The target is a histidine phosphatase family protein from Hymenobacter: MRHAEKGTEPANDPPLTPAGEQRALALRAKLKSKPVAAIFTTDTRRTRATVAPLAAALKLTPQVYNPRQLTELATQIKQTYAGKTVVVVGHSNTILETAEALGATRPVPTIGDAEFNYLLEVKVPAQGASTAKATRYGAGQK

The starting binder is a nanobody: QVQLQESGGGLVQAGGSLRLSCAASGNISRMLFAGWYRQAPGKEREFVAAIYTDGDTDYADSVKGRFTISRDNAKNTVYLQMNSLKPEDTAVYYCASITKGYWGQGTQVTVSS

Structure prediction before any mutation:
């Protein structure tokens, strides 16, 4: 998924808004009972904050990945976490590309700048094509 | 401008107890998503405990059953009660607003054997 709702200042690394904080809690509530083996985040305040409540509930330390090297992330996931479930937080311009790096067809063509409620479920089988499904979580967008 | 101020650290013998406090000032209206982290010399900062708006809590496995996080909504203050302290608990303890990324300056806790 992408990071939750963010502010505008500082422009290069804005924090979450109150709505974004509530979305981070919604993510924790949705996923805290799932068998998540790892959490991956980019190195921004908004992405780290989005998964911080979930990471605390799952007792995991999020791993930082380079959003410009998604093939390397996909390889790590396929090799190290085969048979496991992982969570990846990214950006509106990277999460569909992450699904593609895992071998799936993107389930929607784009993610709009005001859309924060997408959760992409990517299934990577031992053999055959990966699949991706878009669902929504938390508060809707208007 | 948000300021978080920790207090209550100090030197304590193993098996003892301490209570840390974290008070918010400035423009944070509430400590809704507060947590405690700690960092021992030469180690990475690690999660200790968190408390949420609905009263739910999370604890690291290393402290569960010994530490209790709580909050006083009227004072916008979060507490960490630390019981059965071990030398391994020696660290600088930081209060944080987890989802806003604000951090306090830290308070030293030293547990002697």
């Amino acid at each position: 998924m992408r990071h939750a709702e963010k502010g505008t200042e500082p422009a290069n690394d804005p924090p979450l808004t109150p709505a974004g904080e509530q979305r981070a809690l919604a993510l924790r509530a949705k996923l805290k009972s799932k068998p998540v083996a790892a959490i991956f985040t980019t190195d921004t305040r908004r992405t780290r904050a989005t998964v911080a409540p979930l990471a605390a509930a799952l007792k995991l330390t999020p791993q930082v990945y380079n959003p410009r090297q998604l093939t390397e992330l996909a390889t790590q996931i396929k090799q190290t976490y085969a048979g496991k479930t992982v969570v990846v937080v990214g950006h509106s311009n990277t999460i569909l590309e992450t699904a593609e790096a895992l071998g799936a067809t993107r389930p929607v063509p784009t993610i709009g700048d005001a859309e924060f409620n997408y959760l992409l479920e990517v299934k990577v089988p031992a053999q055959g094509a990966s699949t991706a499904k878009a669902t929504r979580y938390g508060a809707g967008q208007k | 401008q948000v300021q978080l101020q920790e207090s209550g650290g100090g030197l304590v013998q193993a098996g003892g107890s301490l209570r840390l406090s974290c008070a918010a000032s400035g423009n944070i209206s509430r400590m809704l998503f507060a947590g405690w982290y700690r960092q021992a010399p030469g180690k990475e900062r690690e999660f200790v405990a968190a408390i949420y708006t609905d009263g739910d809590t999370d604890y690291a496995d290393s402290v569960k059953g010994r530490f209790t996080i709580s909050r006083d909504n009227a004072k916008n203050t979060v507490y960490l009660q630390m019981n059965s302290l071990k030398p391994e608990d020696t660290a600088v303890y930081y209060c944080a607003s987890i989802t806003k990324g604000y951090w306090g300056q830290g308070t030293q806790v030293t547990v002697s054997s």

The site is mostly helical, taking in target residues Glu21, Leu25 and Arg28 and a small-residue patch of Ala52, Pro53, Ala56 and Ala57. Loops contribute Leu16, Thr17, Lys32 and Lys59. Numbering is sequential along each chain, with no antibody scheme. All structures are computed, and each effect comes from comparing predicted interfaces, not from measurement.

## Trial 1: Positions 59, 98 and 99

The binder's replacements are tyrosine 59 to tryptophan in CDR2, with isoleucine 98 to leucine and threonine 99 to phenylalanine in CDR3. The starting design, our current lead, has no reliable placement on the target, so these residues have no known partners. If tested, the variant should come out behind it. Its placement is also uncertain, leaving no contacts to explain why.

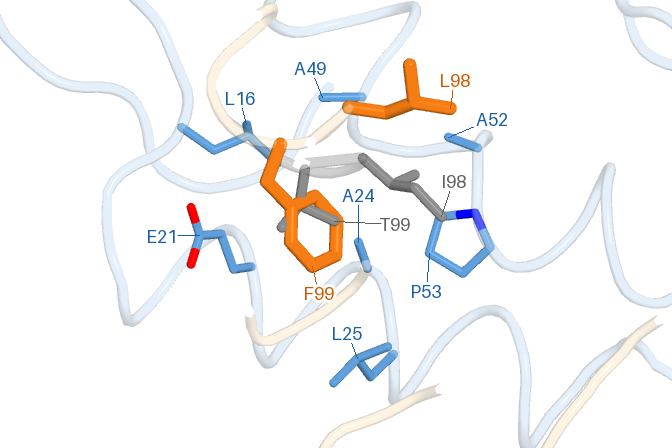
Binder replacements threonine 99 to phenylalanine and isoleucine 98 to leucine appear near target Leu16, Glu21 and Pro53, with old side chains gray, new ones orange and target residues blue. The close-ups each come from a single predicted structure, whose polar contacts are dashed; the text counts only contacts that most of the models share.

## Trial 2: Positions 33, 52 and 56

Binder phenylalanine 33 to tryptophan in CDR1 joins tyrosine 52 to tryptophan and aspartate 56 to tyrosine in CDR2, all without established contacts. These replacements are predicted to weaken binding. Larger aromatic surfaces still yield no dependable pose.

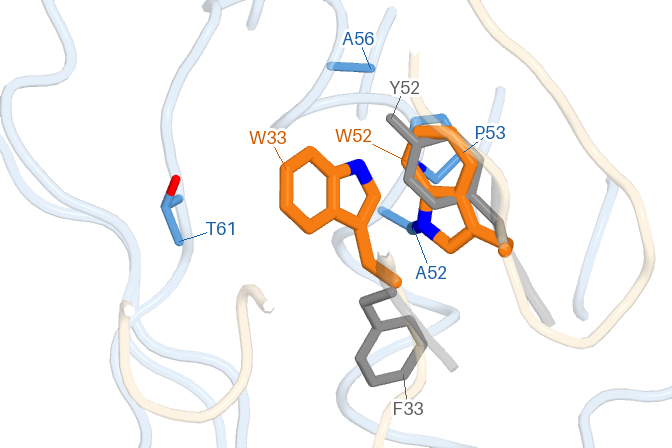
Tyrosine 52 to tryptophan and phenylalanine 33 to tryptophan appear near target Ala52, Pro53 and Ala56, with the old binder laid onto the new pose.

## Trial 3: Positions 52, 53 and 100

Next is the binder carrying tyrosine 52 to phenylalanine, threonine 53 to glutamate and, in CDR3, lysine 100 to methionine, again without known partners. It is expected to underperform the current lead. The docking stays unresolved, so we cannot say whether the more negative charge matters.

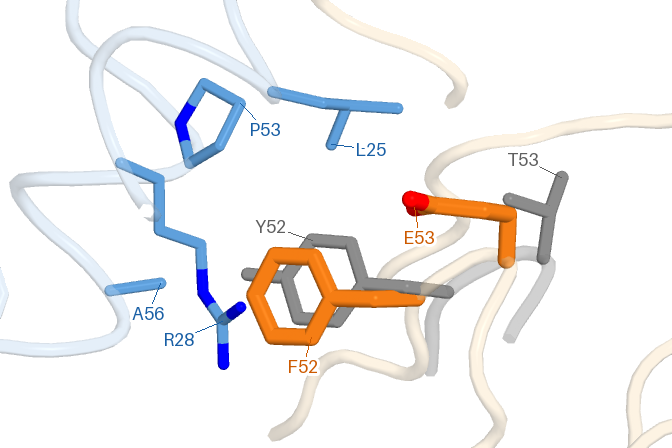
Tyrosine 52 to phenylalanine and threonine 53 to glutamate appear near target Leu25 and Arg28.

## Trial 4: Positions 52 and 99

Binder tyrosine 52 to phenylalanine is now paired with threonine 99 to histidine, neither old residue having a defined contact. In a test, this pair should fall behind the current lead. No trustworthy pose emerges to suggest a cause.

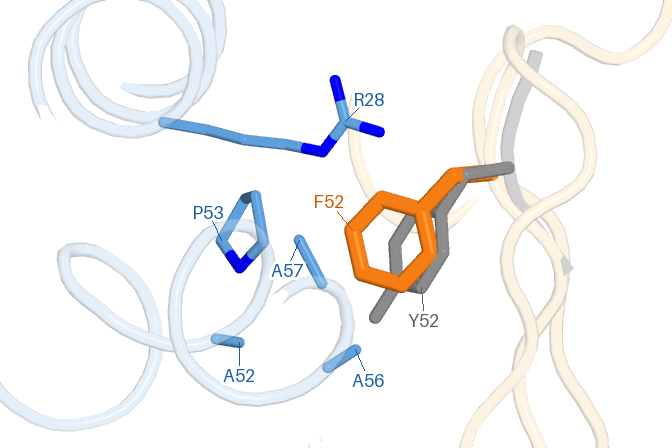
Tyrosine 52 to phenylalanine appears near target Arg28, Pro53 and Ala56, with the old binder laid onto the new pose.

## Trial 5: Positions 31, 52 and 100

The binder takes methionine 31 to leucine in CDR1, tyrosine 52 to valine and lysine 100 to arginine, still without known contacts. Together they make predicted binding stronger, and all pass into the current lead.

A definite pose appears. Binder Val52 rests against target Leu25 and Arg28. Binder Arg100 hydrogen bonds to the target's Leu16 backbone and lies along Thr17, Pro18 and Glu21, while binder Leu31 has no consistent partner. A compact valine may fit the helix better than a ring, and arginine offers more hydrogen bond donors than lysine, but neither effect is isolated.

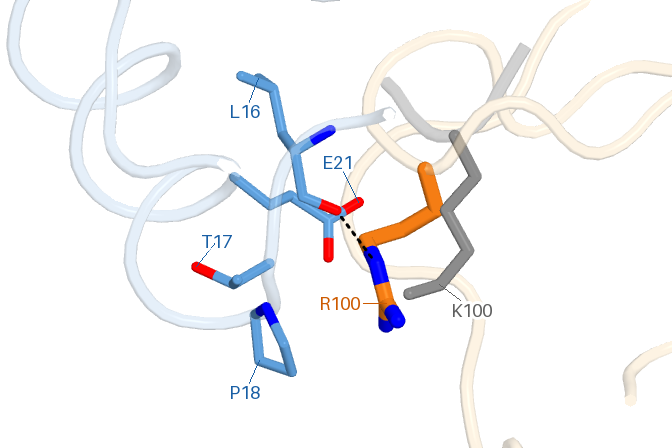
Lysine 100 to arginine appears beside target Leu16, Thr17, Pro18 and Glu21.

## Trial 6: Positions 59 and 100

This binder carries tyrosine 59 to tryptophan and arginine 100 to tryptophan. The tyrosine only grazes target Lys59, while the arginine holds the target's Leu16 backbone and neighboring residues. The variant is predicted to underperform the current lead by a wide margin. The pose becomes unreliable, perhaps because a rigid ring cannot follow the surface as arginine does, though either tryptophan could be responsible.

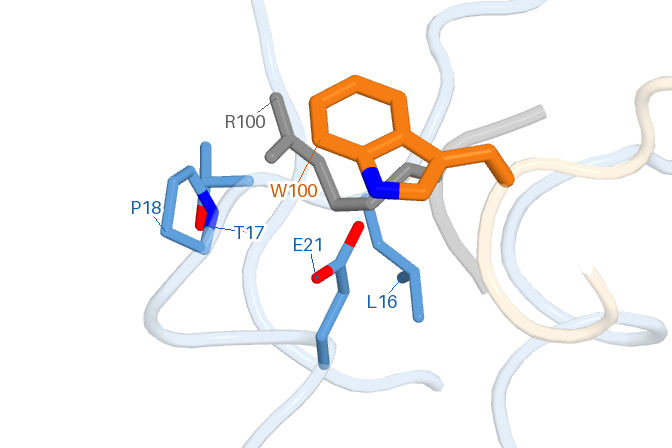
Arginine 100 to tryptophan appears beside target Leu16, Thr17, Pro18 and Glu21.

## Trial 7: Positions 52 and 59

The binder's replacements are valine 52 to leucine, against target Leu25 and Arg28, and tyrosine 59 to glutamate, at the edge of target Lys59. If tested, they should come out about level with the current lead, which stays. Binder Leu52 keeps the same partners, suggesting room for a slightly larger aliphatic group. Binder Glu59 hydrogen bonds to the lysine through its own backbone, without a salt bridge.

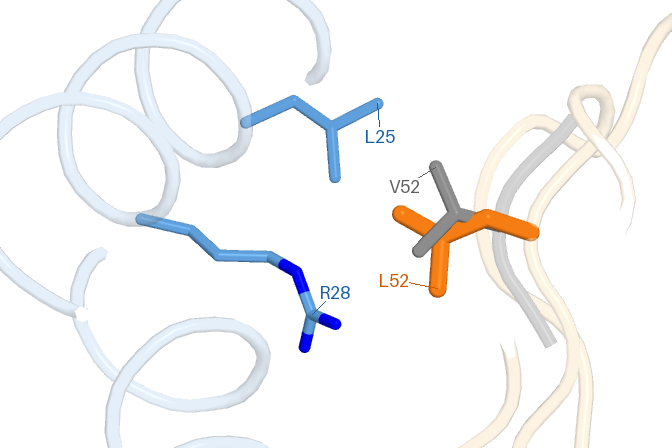
Valine 52 to leucine appears beside target Leu25 and Arg28.

## Trial 8: Positions 97 and 100

Binder serine 97 to asparagine, in CDR3, accompanies arginine 100 to leucine. The serine brushes target Glu21, and the arginine reaches the target's Leu16 backbone. Predicted binding is little different, and neither is kept. Binder Leu100 loses that hydrogen bond but still covers target Thr17, Pro18 and Glu21, while binder Asn97 gains a hydrogen bond to Glu21. Either packing is the main job at position 100, or the new bond offsets the loss.

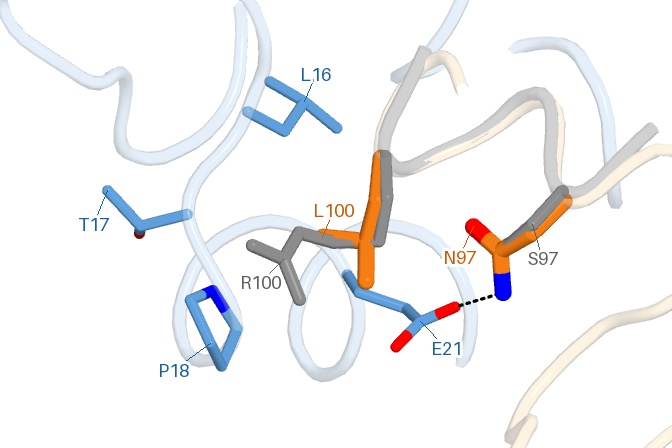
Arginine 100 to leucine and serine 97 to asparagine appear near target Leu16, Pro18 and Glu21.

## Trial 9: Positions 33, 97 and 100

Here the binder carries phenylalanine 33 to methionine, serine 97 to tyrosine and arginine 100 to aspartate. The phenylalanine sits on target Leu25 and Pro53, and the other two adjoin target Glu21. The variant is expected to underperform the current lead.

Binder Met33 keeps the packing, binder Tyr97 and Arg30 engage target Glu21, and binder Asp100 forms a salt bridge with target Arg45. However, the aspartate also lies near Glu21's negative charge, and binder Thr99 loses its hydrogen bond to that glutamate. Repulsion and lost packing at position 100 plausibly outweigh the gains.

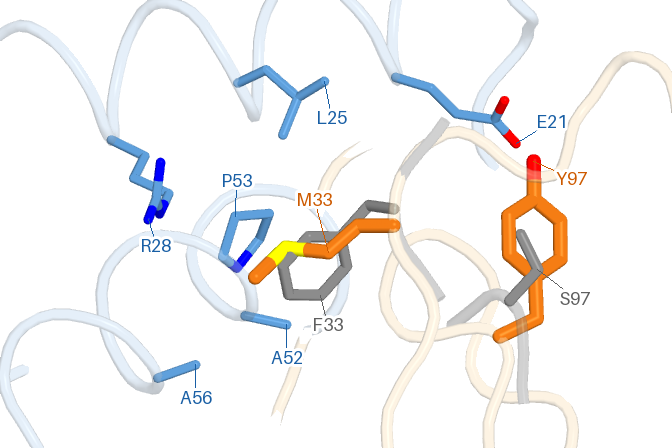
Phenylalanine 33 to methionine and serine 97 to tyrosine appear near target Glu21, Leu25 and Pro53.

## Trial 10: Positions 32, 58 and 59

The binder takes leucine 32 to aspartate, aspartate 58 to arginine and tyrosine 59 to tryptophan. On the target, the leucine touches Glu21, the aspartate pairs with Arg28 and rests on Ala56 and Ala57, and the tyrosine skims Lys59. If tested, this set should finish far behind the current lead. No reliable pose survives. Like charges would face both target Glu21 and Arg28, a likely cause, although the tryptophan may contribute.

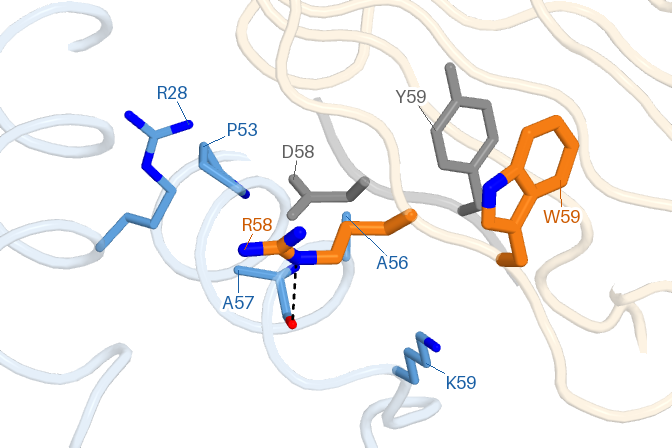
Aspartate 58 to arginine and tyrosine 59 to tryptophan appear near target Arg28, Ala56 and Lys59.

## Trial 11: Positions 30 and 33

In the binder's CDR1, arginine 30 to serine replaces a residue without a lasting partner, and phenylalanine 33 to tyrosine alters the ring on target Leu25 and Pro53. The pair is predicted to strengthen binding, and both join the current lead.

Binder Tyr33 keeps the packing and adds a hydrogen bond from its backbone to target Glu21, which binder Ser30 lightly touches. Binder Asp61 now meets target Lys59. Since the new bond does not use the tyrosine hydroxyl, the gain may reflect better seating of the loop.

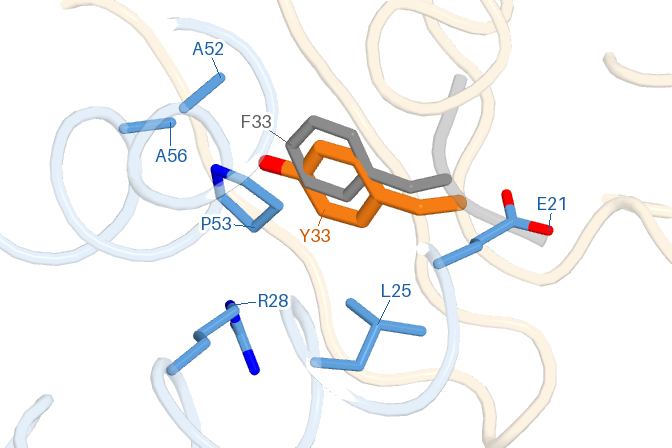
Phenylalanine 33 to tyrosine appears beside target Glu21, Leu25 and Pro53.

## Trial 12: Positions 32, 52 and 58

This binder carries leucine 32 to phenylalanine, valine 52 to alanine and aspartate 58 to glutamate. The leucine now nestles among target Glu21, Gln22 and Leu25, the valine touches Leu25, and the aspartate pairs with Arg28. It is predicted to underperform the current lead badly, and its placement becomes uncertain. Every residue keeps its charge or nonpolar character, so size and shape probably matter here.

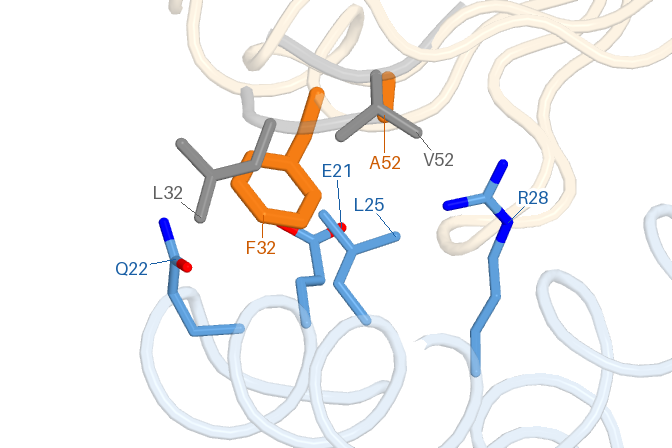
Leucine 32 to phenylalanine and valine 52 to alanine appear near target Glu21, Gln22 and Leu25.

## Trial 13: Positions 31, 33 and 56

The binder's replacements are leucine 31 to aspartate, tyrosine 33 to isoleucine and aspartate 56 to asparagine. On the target, the leucine grazes Glu21, the tyrosine covers Leu25 and Pro53, and the aspartate forms salt bridges with Arg28 and Lys32. In a test, the variant should trail the current lead by far. It has no dependable pose. An acid near target Glu21, a branched replacement for the ring and a neutralized salt bridge partner are all plausible causes.

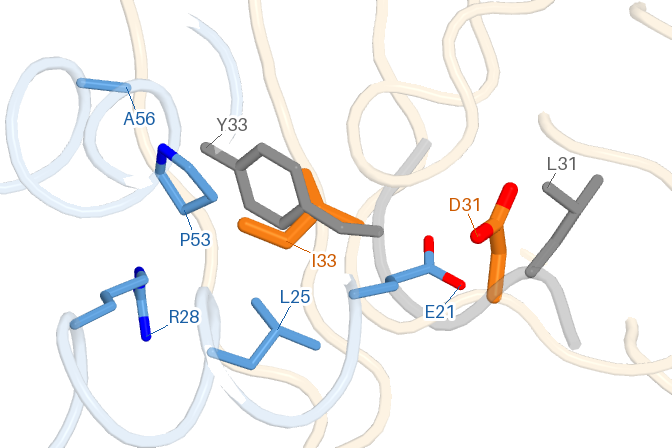
Tyrosine 33 to isoleucine and leucine 31 to aspartate appear near target Glu21, Leu25 and Pro53, with the variant laid onto the earlier design's pose.

## Trial 14: Positions 57, 58 and 98

The binder takes threonine 57 to asparagine, aspartate 58 to alanine and isoleucine 98 to aspartate. The threonine brushes target Arg28, the aspartate pairs with it, and the isoleucine rests on target Ala52. These replacements make predicted binding much weaker, with no settled pose. Removing a salt bridge and pressing a charge against a nonpolar patch could each be costly.

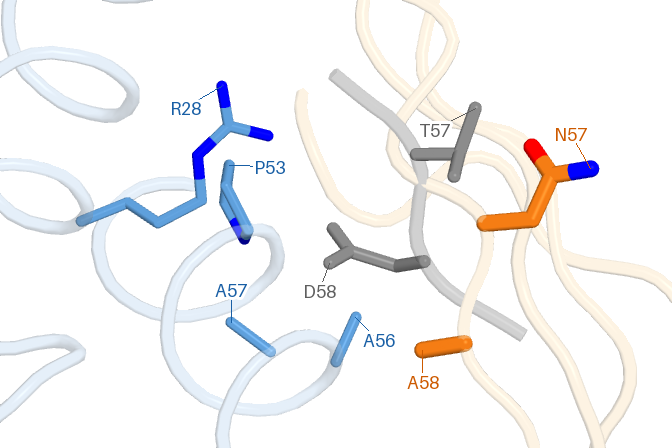
Aspartate 58 to alanine and threonine 57 to asparagine appear near target Arg28, Ala56 and Ala57.

## Trial 15: Positions 33, 56 and 58

Now the binder carries tyrosine 33 to threonine, aspartate 56 to phenylalanine and aspartate 58 to serine. The tyrosine lies on target Leu25 and Pro53, and both aspartates pair with target Arg28. The variant is expected to underperform the current lead greatly.

The binder shifts. Its Thr33 touches target Ala52, its Phe56 lies on target Arg28 and Ala57, and its Ser58 hydrogen bonds to the target's Ala56 backbone. Binder Leu32 lets go of target Gln22 and Leu25. The new contacts apparently cannot replace the salt bridges and original packing.

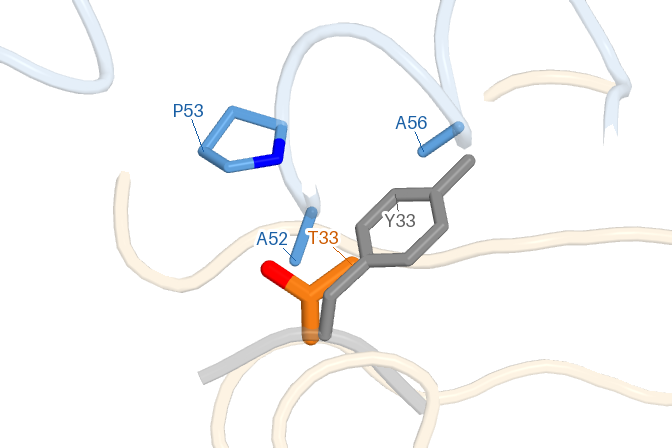
Tyrosine 33 to threonine appears near target Ala52, Pro53 and Ala56, with the old binder laid onto the new pose.

## Trial 16: Positions 28 and 34

The binder's replacements are isoleucine 28 to leucine and alanine 34 to leucine, both CDR1 positions without steady contacts. If tested, the pair should come out ahead of the current lead, and both are kept. Neither leucine holds the target, but binder Val52 regains target Arg28, and binder Thr99 forms a backbone-to-backbone hydrogen bond with target Leu16. The effect is probably indirect, perhaps through internal packing that positions the loops.

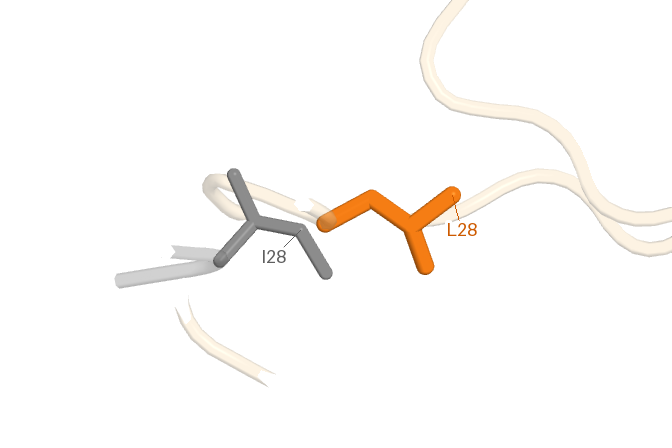
Isoleucine 28 to leucine appears with no target residue near enough to draw.

## The resulting design

The best design combines the replacements of trials 5, 11 and 16. It has a confidently modelled interface and is predicted to bind far better than the start.

Its sequence is: QVQLQESGGGLVQAGGSLRLSCAASGNLSSLLYLGWYRQAPGKEREFVAAIVTDGDTDYADSVKGRFTISRDNAKNTVYLQMNSLKPEDTAVYYCASITRGYWGQGTQVTVSS

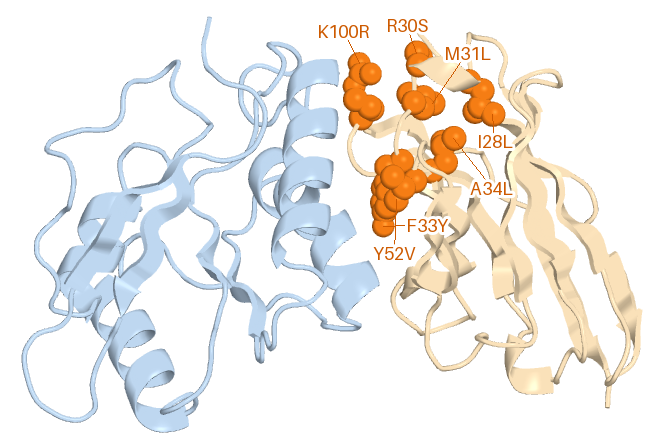
The whole complex shows the target in pale blue and the binder in pale orange, with side chains that differ from the start as orange spheres.

## What this target wants

The predictions favor nonpolar packing flanked by complementary charges, though no replacement is tested alone. Around target Leu25, they favor binder Leu32, Tyr33 and a medium aliphatic residue at 52, valine or leucine. Binder Ile98 and framework Phe47 cover target Ala52 and Ala56, respectively.

On one flank, binder Asp56 and Asp58 answer target Arg28, with Asp56 also reaching target Lys32. Binder Asp61 pairs with target Lys59, although binder Lys64 leaves a like charge nearby. On the other flank, target Glu21 and the Leu16 backbone take hydrogen bonds, with binder Thr99 serving both. Binder position 100 suits a flexible side chain that packs along target Thr17 and Pro18: arginine, or leucine when paired with Asn97.

The predictions disfavor sets that put acids near target Glu21 or Ala52, replace the binder's Asp56 or Asp58, shrink its Tyr33, or introduce tryptophan at its positions 59 or 100. They also favor attention to supporting CDR1 residues, which can help without touching the target.